# Nanobody Replacements Against a DUF2695 Domain-Containing Protein

The target is a DUF2695 domain-containing protein from Nocardioides, and the binder is a nanobody; both are numbered sequentially along the chains shown.

Target sequence: MVEPSESECLLCFLRRAVAGDGCAHTWEHVLRFREARVPRAVGLEQRLLGVGARCDCTVLERGFWPARALWQRDLDTDELTEPTPWPGCAGVGATSARPCAHWVRRTRWDVPSGW

Starting nanobody, the first template: QVQLVESGGGLVQSGDSLRLSCTASGRISDLNDLGWYRQAPGKRRELVADIIIGRSPEYADSVKGRFTISRDNTKDTVYLQMNSLKPEDTAVYYCNAIRGLRIVEYWGKGTQVTVSS

In silico complex, binder last:
């Protein structure tokens, strides 16, 4: 069972947790993070609904992607892809539910303040 | 590996409508993040509209109310319905797609839209 590290952000944790333990299409891993790191963030699931997420895996599939500076060019296809290996978490404050610097909102438009 | 092919561009008069289509030229079933950009001569490429699976379409202010993006989920095809066209809409229009969790970005080669006054 995957547990969040002390300065690991929610999104890096979810990436590890979904890869290791899978997604039951629930908030299981999000709730584990909240209980361990940010127990007072009672609105976390509601905020994630706002980015289009409906479960653990859709936080990444719909809500966020790696910062563009991390995207790599695949030499066989000449296409941009996510970094491999993943560079790990850039770190966040002990009580933060925010993405670390390695993640940005999954959007082509200007990102509103507050995520 | 995968190419996006735009179609539907052309020469029209101010006030006319056009419908652009963008289809993948290979097999890809997880194009979840689709968008249209345009680039007029001497200008930067600008985002016109996008649609992400599970989220409502969004538009540049300059085209709101006139343009509509839509997706046919069975064909992995995105459309841009352009109504009430203006000379300022003259540009090469590009389709862009980004695949799900593993980021793979694709660009089309563009289709010319010319709106005469």

Every structure and every binding outcome below comes from computation, by a model judging the interface, and none has been measured.

## CDR2 and CDR3 at the target's helix and strands

Problem: Identify the impact of I53T/L101F, one replacement in CDR2 and one in CDR3, on the binding strength of this nanobody.

Solution: Binding strength is predicted to increase by a large margin, so both replacements are carried forward. Binder I53 sits lightly against target R62, and T53 does the same. Binder L101 rests on target L60, and F101 keeps that contact. Elsewhere, binder D33 gains a salt bridge with target R106, and binder I98 reaches target W71. The broader aromatic ring at 101 may suit a nonpolar neighbour such as L60, but the two replacements arrive together and the credit can't be divided.

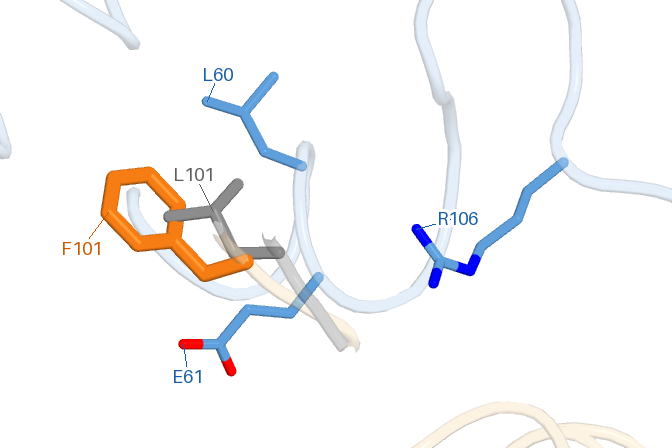
Close-up of L101F, with the old side chain in gray, the new one in orange and target residues L60, E61 and R106 in blue. The close-ups each come from a single predicted structure, whose polar contacts are dashed; only those that persist from model to model count as bonds in the text.

Problem: Would one anticipate the I103V variant, changed in CDR3, to bind the target less well than the template?

Solution: Yes, weaker binding is predicted, and the template stays as it was. Binder I103 lies against target W65, P66, W71 and E82, and its backbone hydrogen-bonds with E82. V103 keeps only P66 and W71; the contacts with W65 and E82 go, along with the backbone hydrogen bonds. Valine is just as nonpolar but slightly smaller, so the likely cause is lost reach rather than the wrong chemistry.

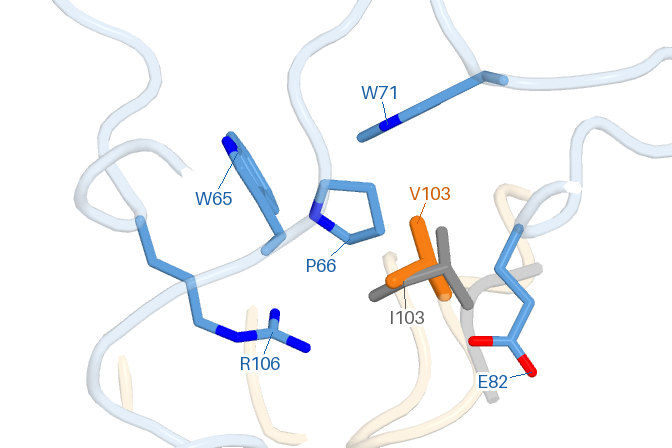
Close-up of I103V with target residues W65, P66, W71, E82 and R106.

## CDR1 beside E61 and the arginines

Problem: Good or bad for binding: N32Y, in CDR1?

Solution: Bad, according to the prediction, and by a large margin; the template is kept. The side chain of binder N32 hydrogen-bonds to the backbone of target E61. For Y32 the model settles on no pose it trusts, so no replacement contact can be read. Tyrosine is also polar at its tip but much bulkier than asparagine, and a plausible inference is that this spot has little room for it.

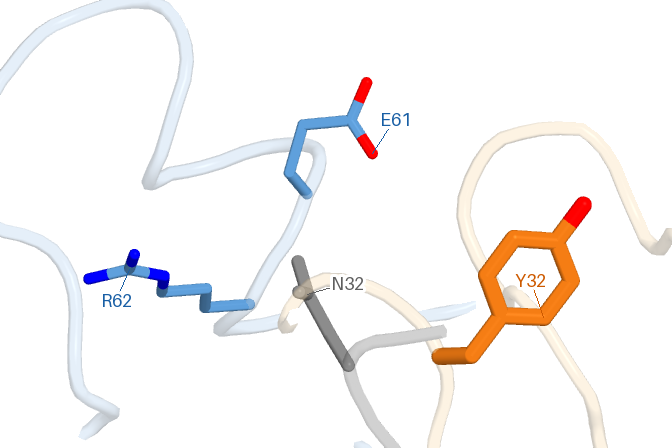
Close-up of N32Y with target residues E61 and R62.

Problem: For binding to the target, is the D33Y variant, also changed in CDR1, an upgrade or a downgrade?

Solution: A large downgrade, by prediction, so D33 remains in the template. Binder D33 forms salt bridges with target R106 and R108, rests against R108 and also hydrogen-bonds to it through its backbone. The variant's pose is too uncertain to show what Y33 does instead. The probable reason is charge: aspartate is negative and faces two positive arginines, while tyrosine is neutral and can't form a salt bridge.

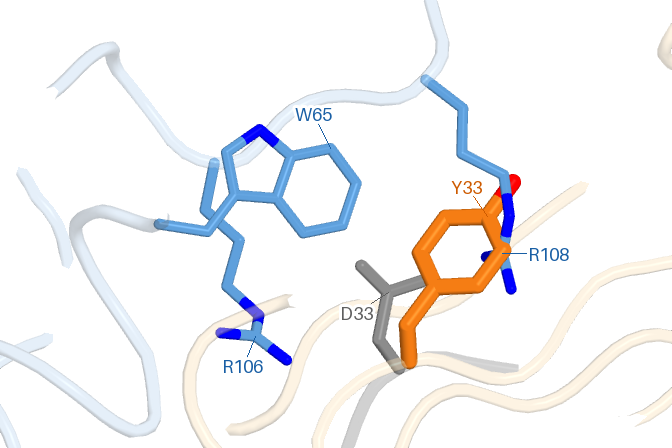
Close-up of D33Y, the variant laid onto the earlier design's pose, with target residues W65, R106 and R108.

## CDR2 and CDR3 around the arginines and tryptophans

Problem: Would swapping the template for the R55S/E58I variant, with both replacements in CDR2, improve our hit against the target?

Solution: No, a large setback is predicted, and neither replacement is kept. The side chain of binder R55 hydrogen-bonds to the backbone of target R106, although it also lies near the like-charged R105. Binder E58 hydrogen-bonds to target W109 and rests against it. The model offers no dependable pose for S55 or I58. Serine is much shorter than arginine and isoleucine has no polar group, so either could cost a hydrogen bond, but this variant can't say which matters more.

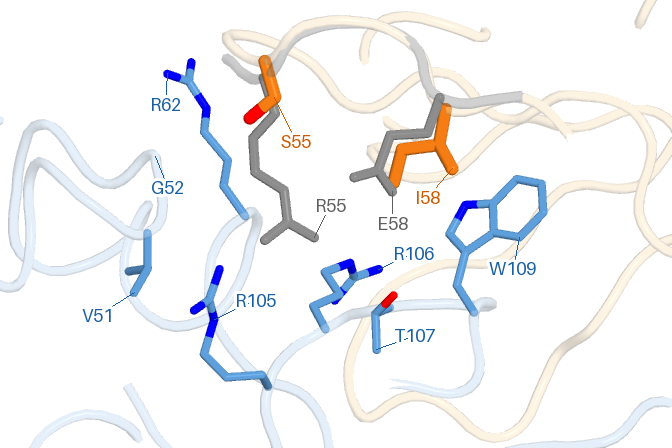
Close-up of R55S and E58I, the variant laid onto the earlier design's pose, with target residues V51, G52, R62, R105, R106, T107 and W109.

Problem: Identify the impact of I98S/V104L, both in CDR3, on the binding strength of this nanobody.

Solution: Binding strength is predicted to decrease greatly, and the template is unchanged. Binder I98 sits against two target tryptophans, W65 and W71, while binder V104 covers target E79 and T81. No trustworthy placement emerges for S98 or L104. Serine is small and polar where isoleucine was large and nonpolar, which probably suits the tryptophans less well. Leucine stays nonpolar, but its share of the loss is unknown.

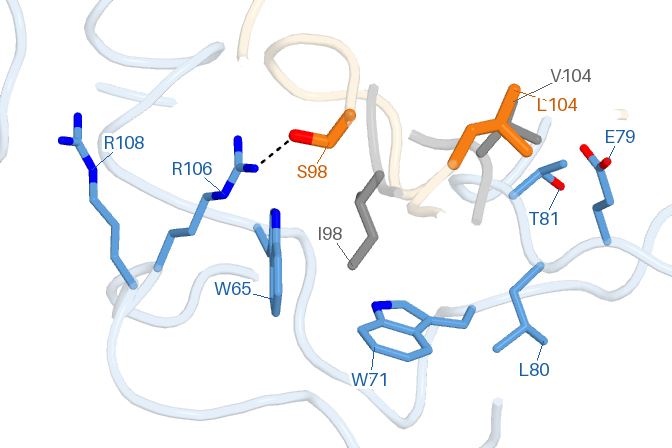
Close-up of I98S and V104L with target residues W65, W71, E79, L80, T81, R106 and R108.

## CDR1 at R108 and CDR3 at the tryptophans

Problem: Would one anticipate the L34I variant, changed in CDR1, to bind the target less well than the template?

Solution: No, better binding is predicted, and I34 is carried forward. Binder L34 only grazes target R108, and I34 does no more. The listed differences lie in CDR3: binder I98 gains a backbone hydrogen bond to target R106 and F101 reaches target R15, while I103 loses one of its backbone hydrogen bonds to target E82 and V104 leaves T81. Leucine and isoleucine are alike in size and polarity, and these mixed changes don't clearly explain the gain.

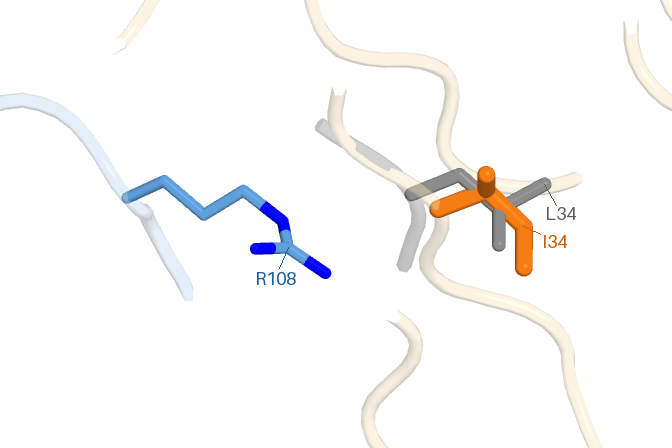
Close-up of L34I with target residue R108.

Problem: Good or bad for binding: I98R, in CDR3?

Solution: Bad, and strongly so, in the model's prediction; I98 stays. In the current template, binder I98 lies against target W65, W71 and R108, and its backbone hydrogen-bonds to R106. The variant yields no pose firm enough to interpret. The replacement brings a positive charge to a place already bordered by target R106 and R108, so repulsion is a reasonable suspicion, alongside the loss of a nonpolar side chain.

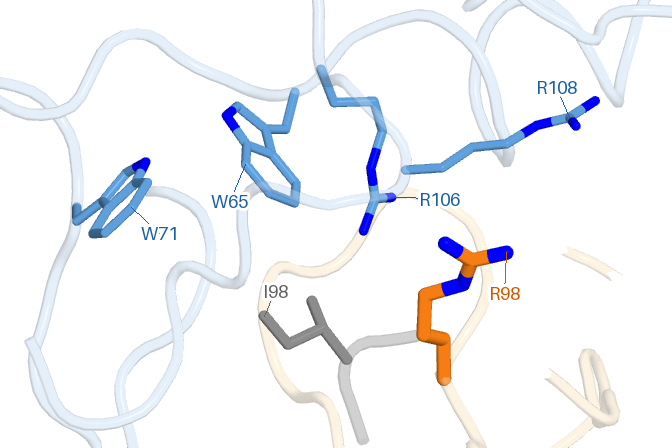
Close-up of I98R with target residues W65, W71, R106 and R108.

Problem: For binding to the target, is the I98A variant an upgrade or a downgrade?

Solution: It is predicted to be a downgrade, again a large one, and the template holds. The contacts at stake are the same: target W65, W71 and R108 beside the side chain, and R106 at the backbone. A98 has no reliable modelled pose. Alanine is nonpolar and uncharged, so charge can't be the problem here; the natural inference is that it is too small to cover what isoleucine covers.

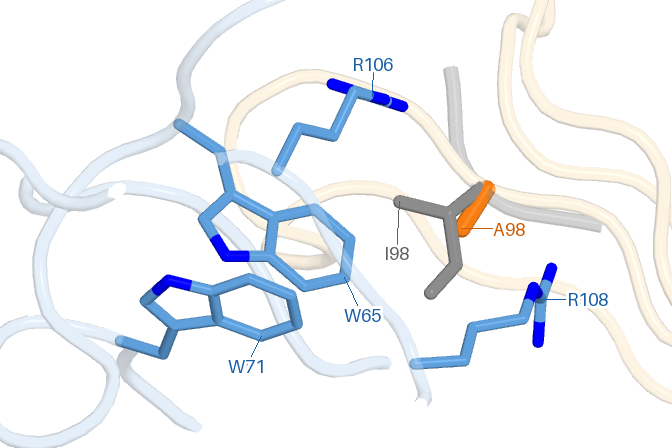
Close-up of I98A, the variant laid onto the earlier design's pose, with target residues W65, W71, R106 and R108.

## CDR1 and CDR2 near R62, R106 and W109

Problem: Would swapping the template for the G35L/R55G variant, changed in CDR1 and CDR2, improve our hit against the target?

Solution: No, the prediction is a large setback, and both original residues remain. Binder G35 makes only slight contact with target R108. Binder R55 hydrogen-bonds through its side chain to the backbone of target R62 and R106. Neither L35 nor G55 can be placed with confidence. Glycine has no side chain with which to replace those hydrogen bonds, but leucine also adds bulk at 35, so the blame stays shared.

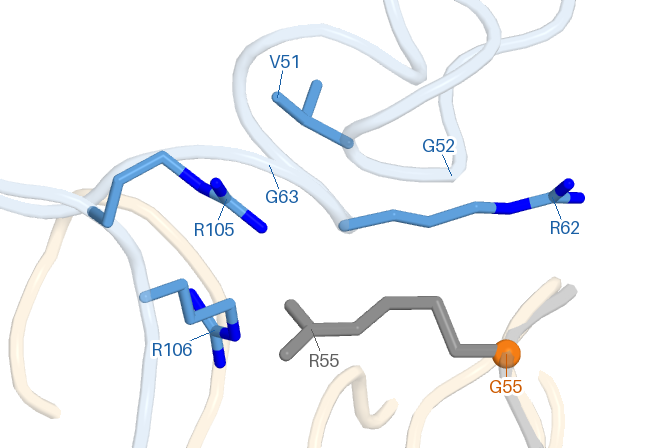
Close-up of R55G, the variant laid onto the earlier design's pose, with target residues V51, G52, R62, G63, R105 and R106.

Problem: Identify the impact of E58V, in CDR2, on the binding strength of this nanobody.

Solution: Binding strength is predicted to decrease by a large margin, so E58 is retained. Binder E58 both hydrogen-bonds to target W109 and lies against it. The model gives V58 no pose worth reading. Here the replacement stands alone, so the result belongs to position 58. Valine can touch a tryptophan but can't hydrogen-bond to it through its side chain, which is the likeliest cost.

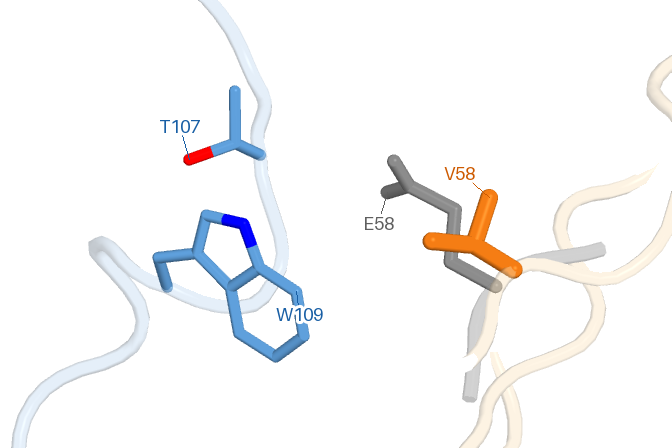
Close-up of E58V with target residues T107 and W109.

Problem: Would one anticipate the R55F variant, changed in CDR2, to bind the target less well than the template?

Solution: Yes, much weaker binding is predicted, and R55 stays in place. This variant tests position 55 by itself. Binder R55 hydrogen-bonds to the backbone of target R62 and R106 despite its like-charged neighbour, R105. F55 removes that like charge, yet no settled pose results. Phenylalanine is large but has no polar group in its side chain, so the lost hydrogen bonds probably outweigh any relief from repulsion.

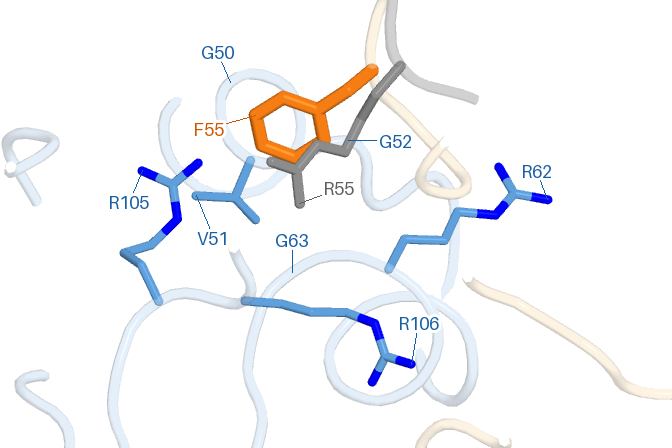
Close-up of R55F, the variant laid onto the earlier design's pose, with target residues G50, V51, G52, R62, G63, R105 and R106.

## CDR3 and CDR2 along R106, R108 and E82

Problem: Good or bad for binding: R99Q, in CDR3?

Solution: Neither good nor bad; the prediction is about level, and the template isn't changed. Binder R99 hydrogen-bonds to target R106 through its backbone, whereas Q99 merely brushes R106. Other contacts shift both ways: binder N32 gains a hydrogen bond to target R62 and F101 reaches W103 but leaves V18, I98 leaves W71, and backbone pairing with E82 passes from I103 to R102. No side-chain contact is listed for R99, which may be why its replacement costs little.

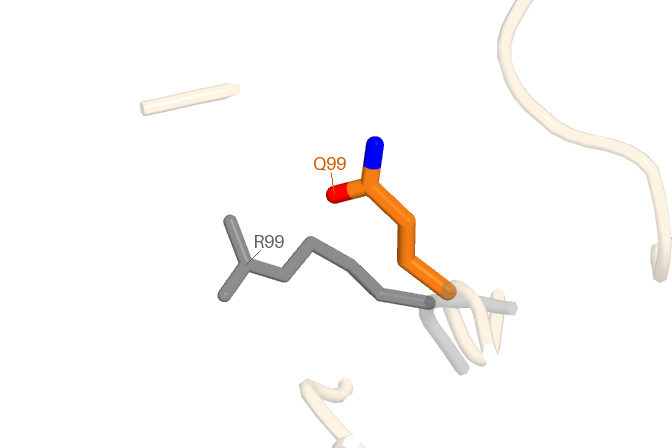
Close-up of R99Q, with no target residue close enough to be drawn.

Problem: For binding to the target, is the D50E/G54P variant, with both replacements in CDR2, an upgrade or a downgrade?

Solution: A downgrade, and a large one, is predicted; D50 and G54 are kept. Binder D50 lies against target R108 and W109 and hydrogen-bonds to W109. E50 keeps all of this and adds a salt bridge and a hydrogen bond with R108. P54 settles against target G52, where G54 made only slight contact. The one listed loss is the backbone hydrogen bond from binder I98 to target R106. These contacts don't account for so large a drop, and the two replacements can't be separated.

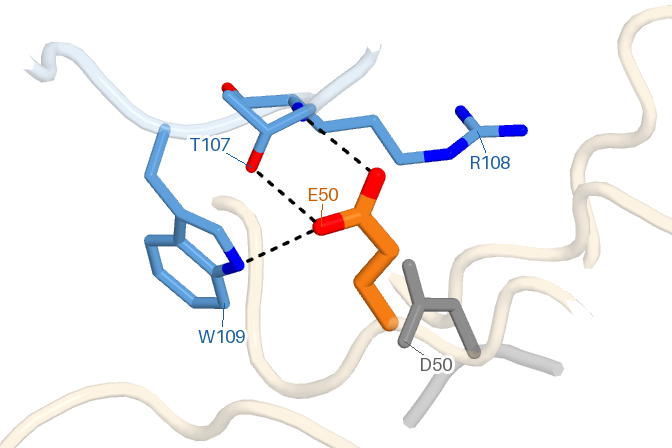
Close-up of D50E with target residues T107, R108 and W109.

Problem: Would swapping the template for the G54Q/R102H variant, changed in CDR2 and CDR3, improve our hit against the target?

Solution: No, it is predicted to be a lateral change, and the template stands. Q54 lies against target R62, which G54 only skims. Binder R102 rests against target E82, and H102 does too while adding a hydrogen bond. Binder F101 also reaches C57, and V104 reaches T81. On paper the variant only gains, yet the prediction doesn't move, and the contacts don't say why.

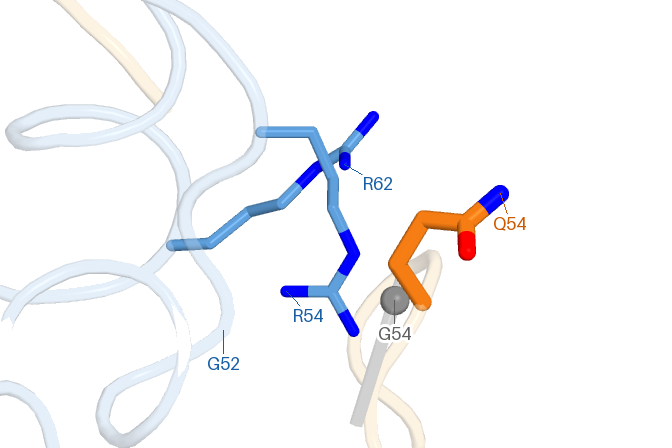
Close-up of G54Q with target residues G52, R54 and R62.

Problem: Identify the impact of G100L, in CDR3, on the binding strength of this nanobody.

Solution: Binding strength is predicted to decrease greatly, and G100 remains. Binder G100 hydrogen-bonds to target R106 through its backbone. With L100 the modelled pose is no longer dependable. Leucine could in principle make the same backbone bond, so the suspect is the added bulk where glycine has no side chain.

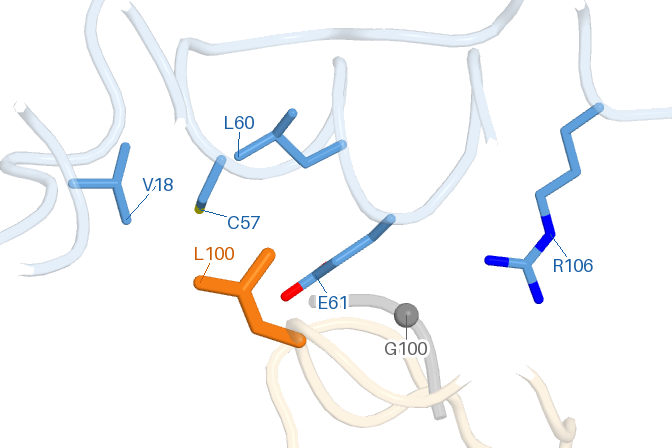
Close-up of G100L with target residues V18, C57, L60, E61 and R106.

## CDR1 and CDR3 at E61, W65 and L80

Problem: Would one anticipate the N32R variant, changed in CDR1, to bind the target less well than the template?

Solution: Yes, far weaker binding is predicted, so N32 is kept. Its side chain hydrogen-bonds to the backbone of target E61, and R32 has no pose clear enough to show a substitute. Arginine can also hydrogen-bond, but, like the tyrosine tried earlier, it is much larger than asparagine. Size is the reading that fits both variants.

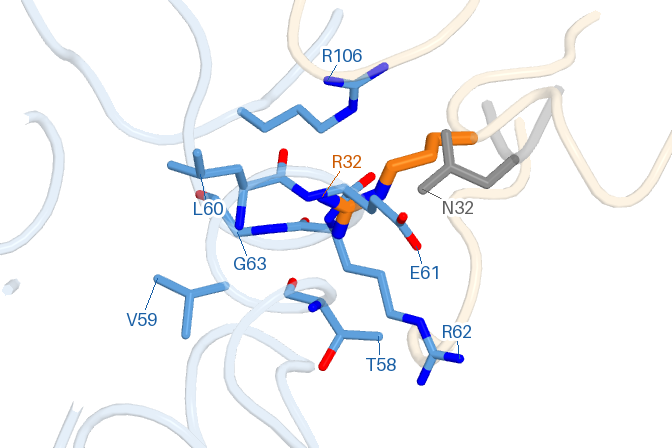
Close-up of N32R, the variant laid onto the earlier design's pose, with target residues T58, V59, L60, E61, R62, G63 and R106.

Problem: Good or bad for binding: I98E, in CDR3?

Solution: Bad, by a large predicted margin, and I98 stays once more. This time the model does show a pose, and it has shifted. E98 only skims target W65 and R108, and the contact with W71 and the backbone hydrogen bond to R106 are gone. Binder F101 also leaves target R15 and V18, and I103 loses its backbone pairing with E82. A negative charge near arginines might look attractive, but glutamate is probably a poor partner for the tryptophans.

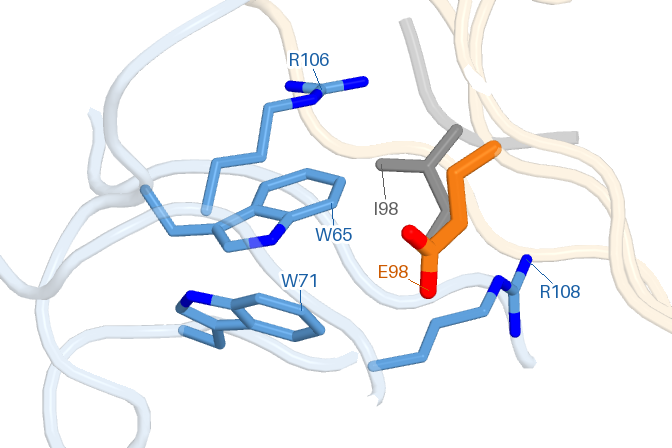
Close-up of I98E with target residues W65, W71, R106 and R108.

Problem: For binding to the target, is the I34E/E105F variant, changed in CDR1 and CDR3, an upgrade or a downgrade?

Solution: A large downgrade is predicted, and the template is left alone. Binder I34 touches target R108 only lightly, while binder E105 pairs with target L80 through its backbone and lies against it. Neither E34 nor F105 has a pose that can be relied on. One replacement adds a charge and the other removes one, and nothing here isolates either effect.

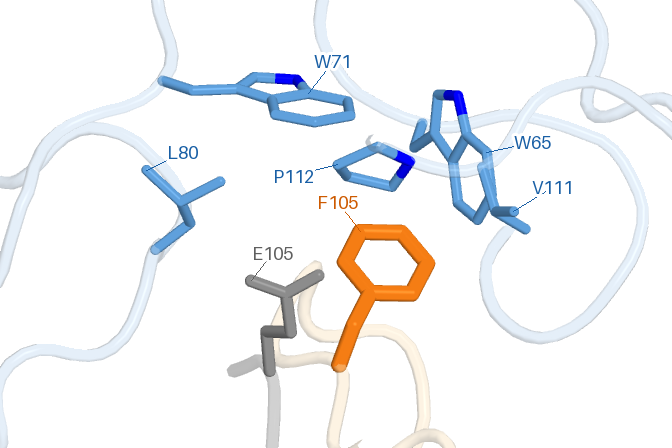
Close-up of E105F with target residues W65, W71, L80, V111 and P112.

The best design overall is therefore the template carrying L34I, I53T and L101F, predicted to bind far better than the starting nanobody, with moderate confidence in its modelled interface.

Final nanobody: QVQLVESGGGLVQSGDSLRLSCTASGRISDLNDIGWYRQAPGKRRELVADIITGRSPEYADSVKGRFTISRDNTKDTVYLQMNSLKPEDTAVYYCNAIRGFRIVEYWGKGTQVTVSS

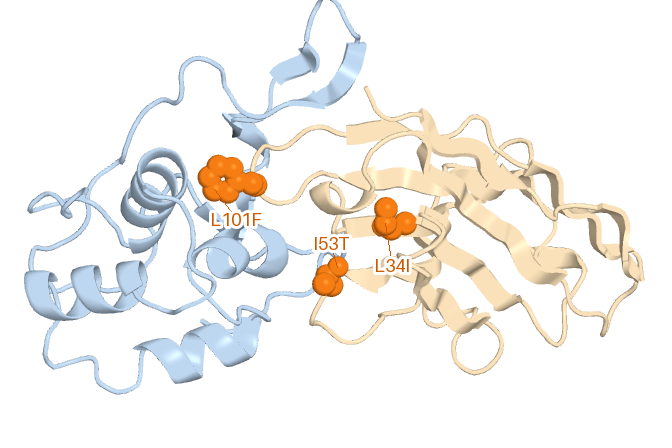
The whole final complex, with the target in pale blue, the binder in pale orange and the side chains that differ from the start as orange spheres.

## What this target wants from a binder

The predictions favor a binder that answers the target's arginines with a negative charge and its tryptophans with well-sized nonpolar side chains. At 33, aspartate suits R106 and R108, and neutral tyrosine is disfavored. At 58, glutamate serves W109; valine fails alone, and isoleucine fails in a pair.

Position 55 favors a long, polar arginine that hydrogen-bonds to the backbone of R62 and R106. Phenylalanine fails there alone, while serine and glycine fail only in combinations. Position 32 favors a small polar asparagine near E61, as both larger residues tried there do badly.

In CDR3, position 98 wants isoleucine against W65 and W71: alanine, arginine and glutamate each fail alone, and serine fails in a pair. Position 103 also prefers isoleucine, with valine a plainer, smaller loss. Glycine is favored at 100, where leucine does badly. Phenylalanine at 101 and threonine at 53 belong to a strong joint gain, so neither has proven its own worth. Isoleucine at 34 helps by itself, for reasons the contacts leave open.

Position 99 tolerates glutamine, and 54 and 102 tolerate glutamine and histidine together. The things to avoid are charge or lost size at 98, added bulk at 32 or 100, and loss of the polar groups at 33, 55 and 58. Extra contacts alone are no guide: the D50E/G54P variant gains several and is still predicted to bind far less well.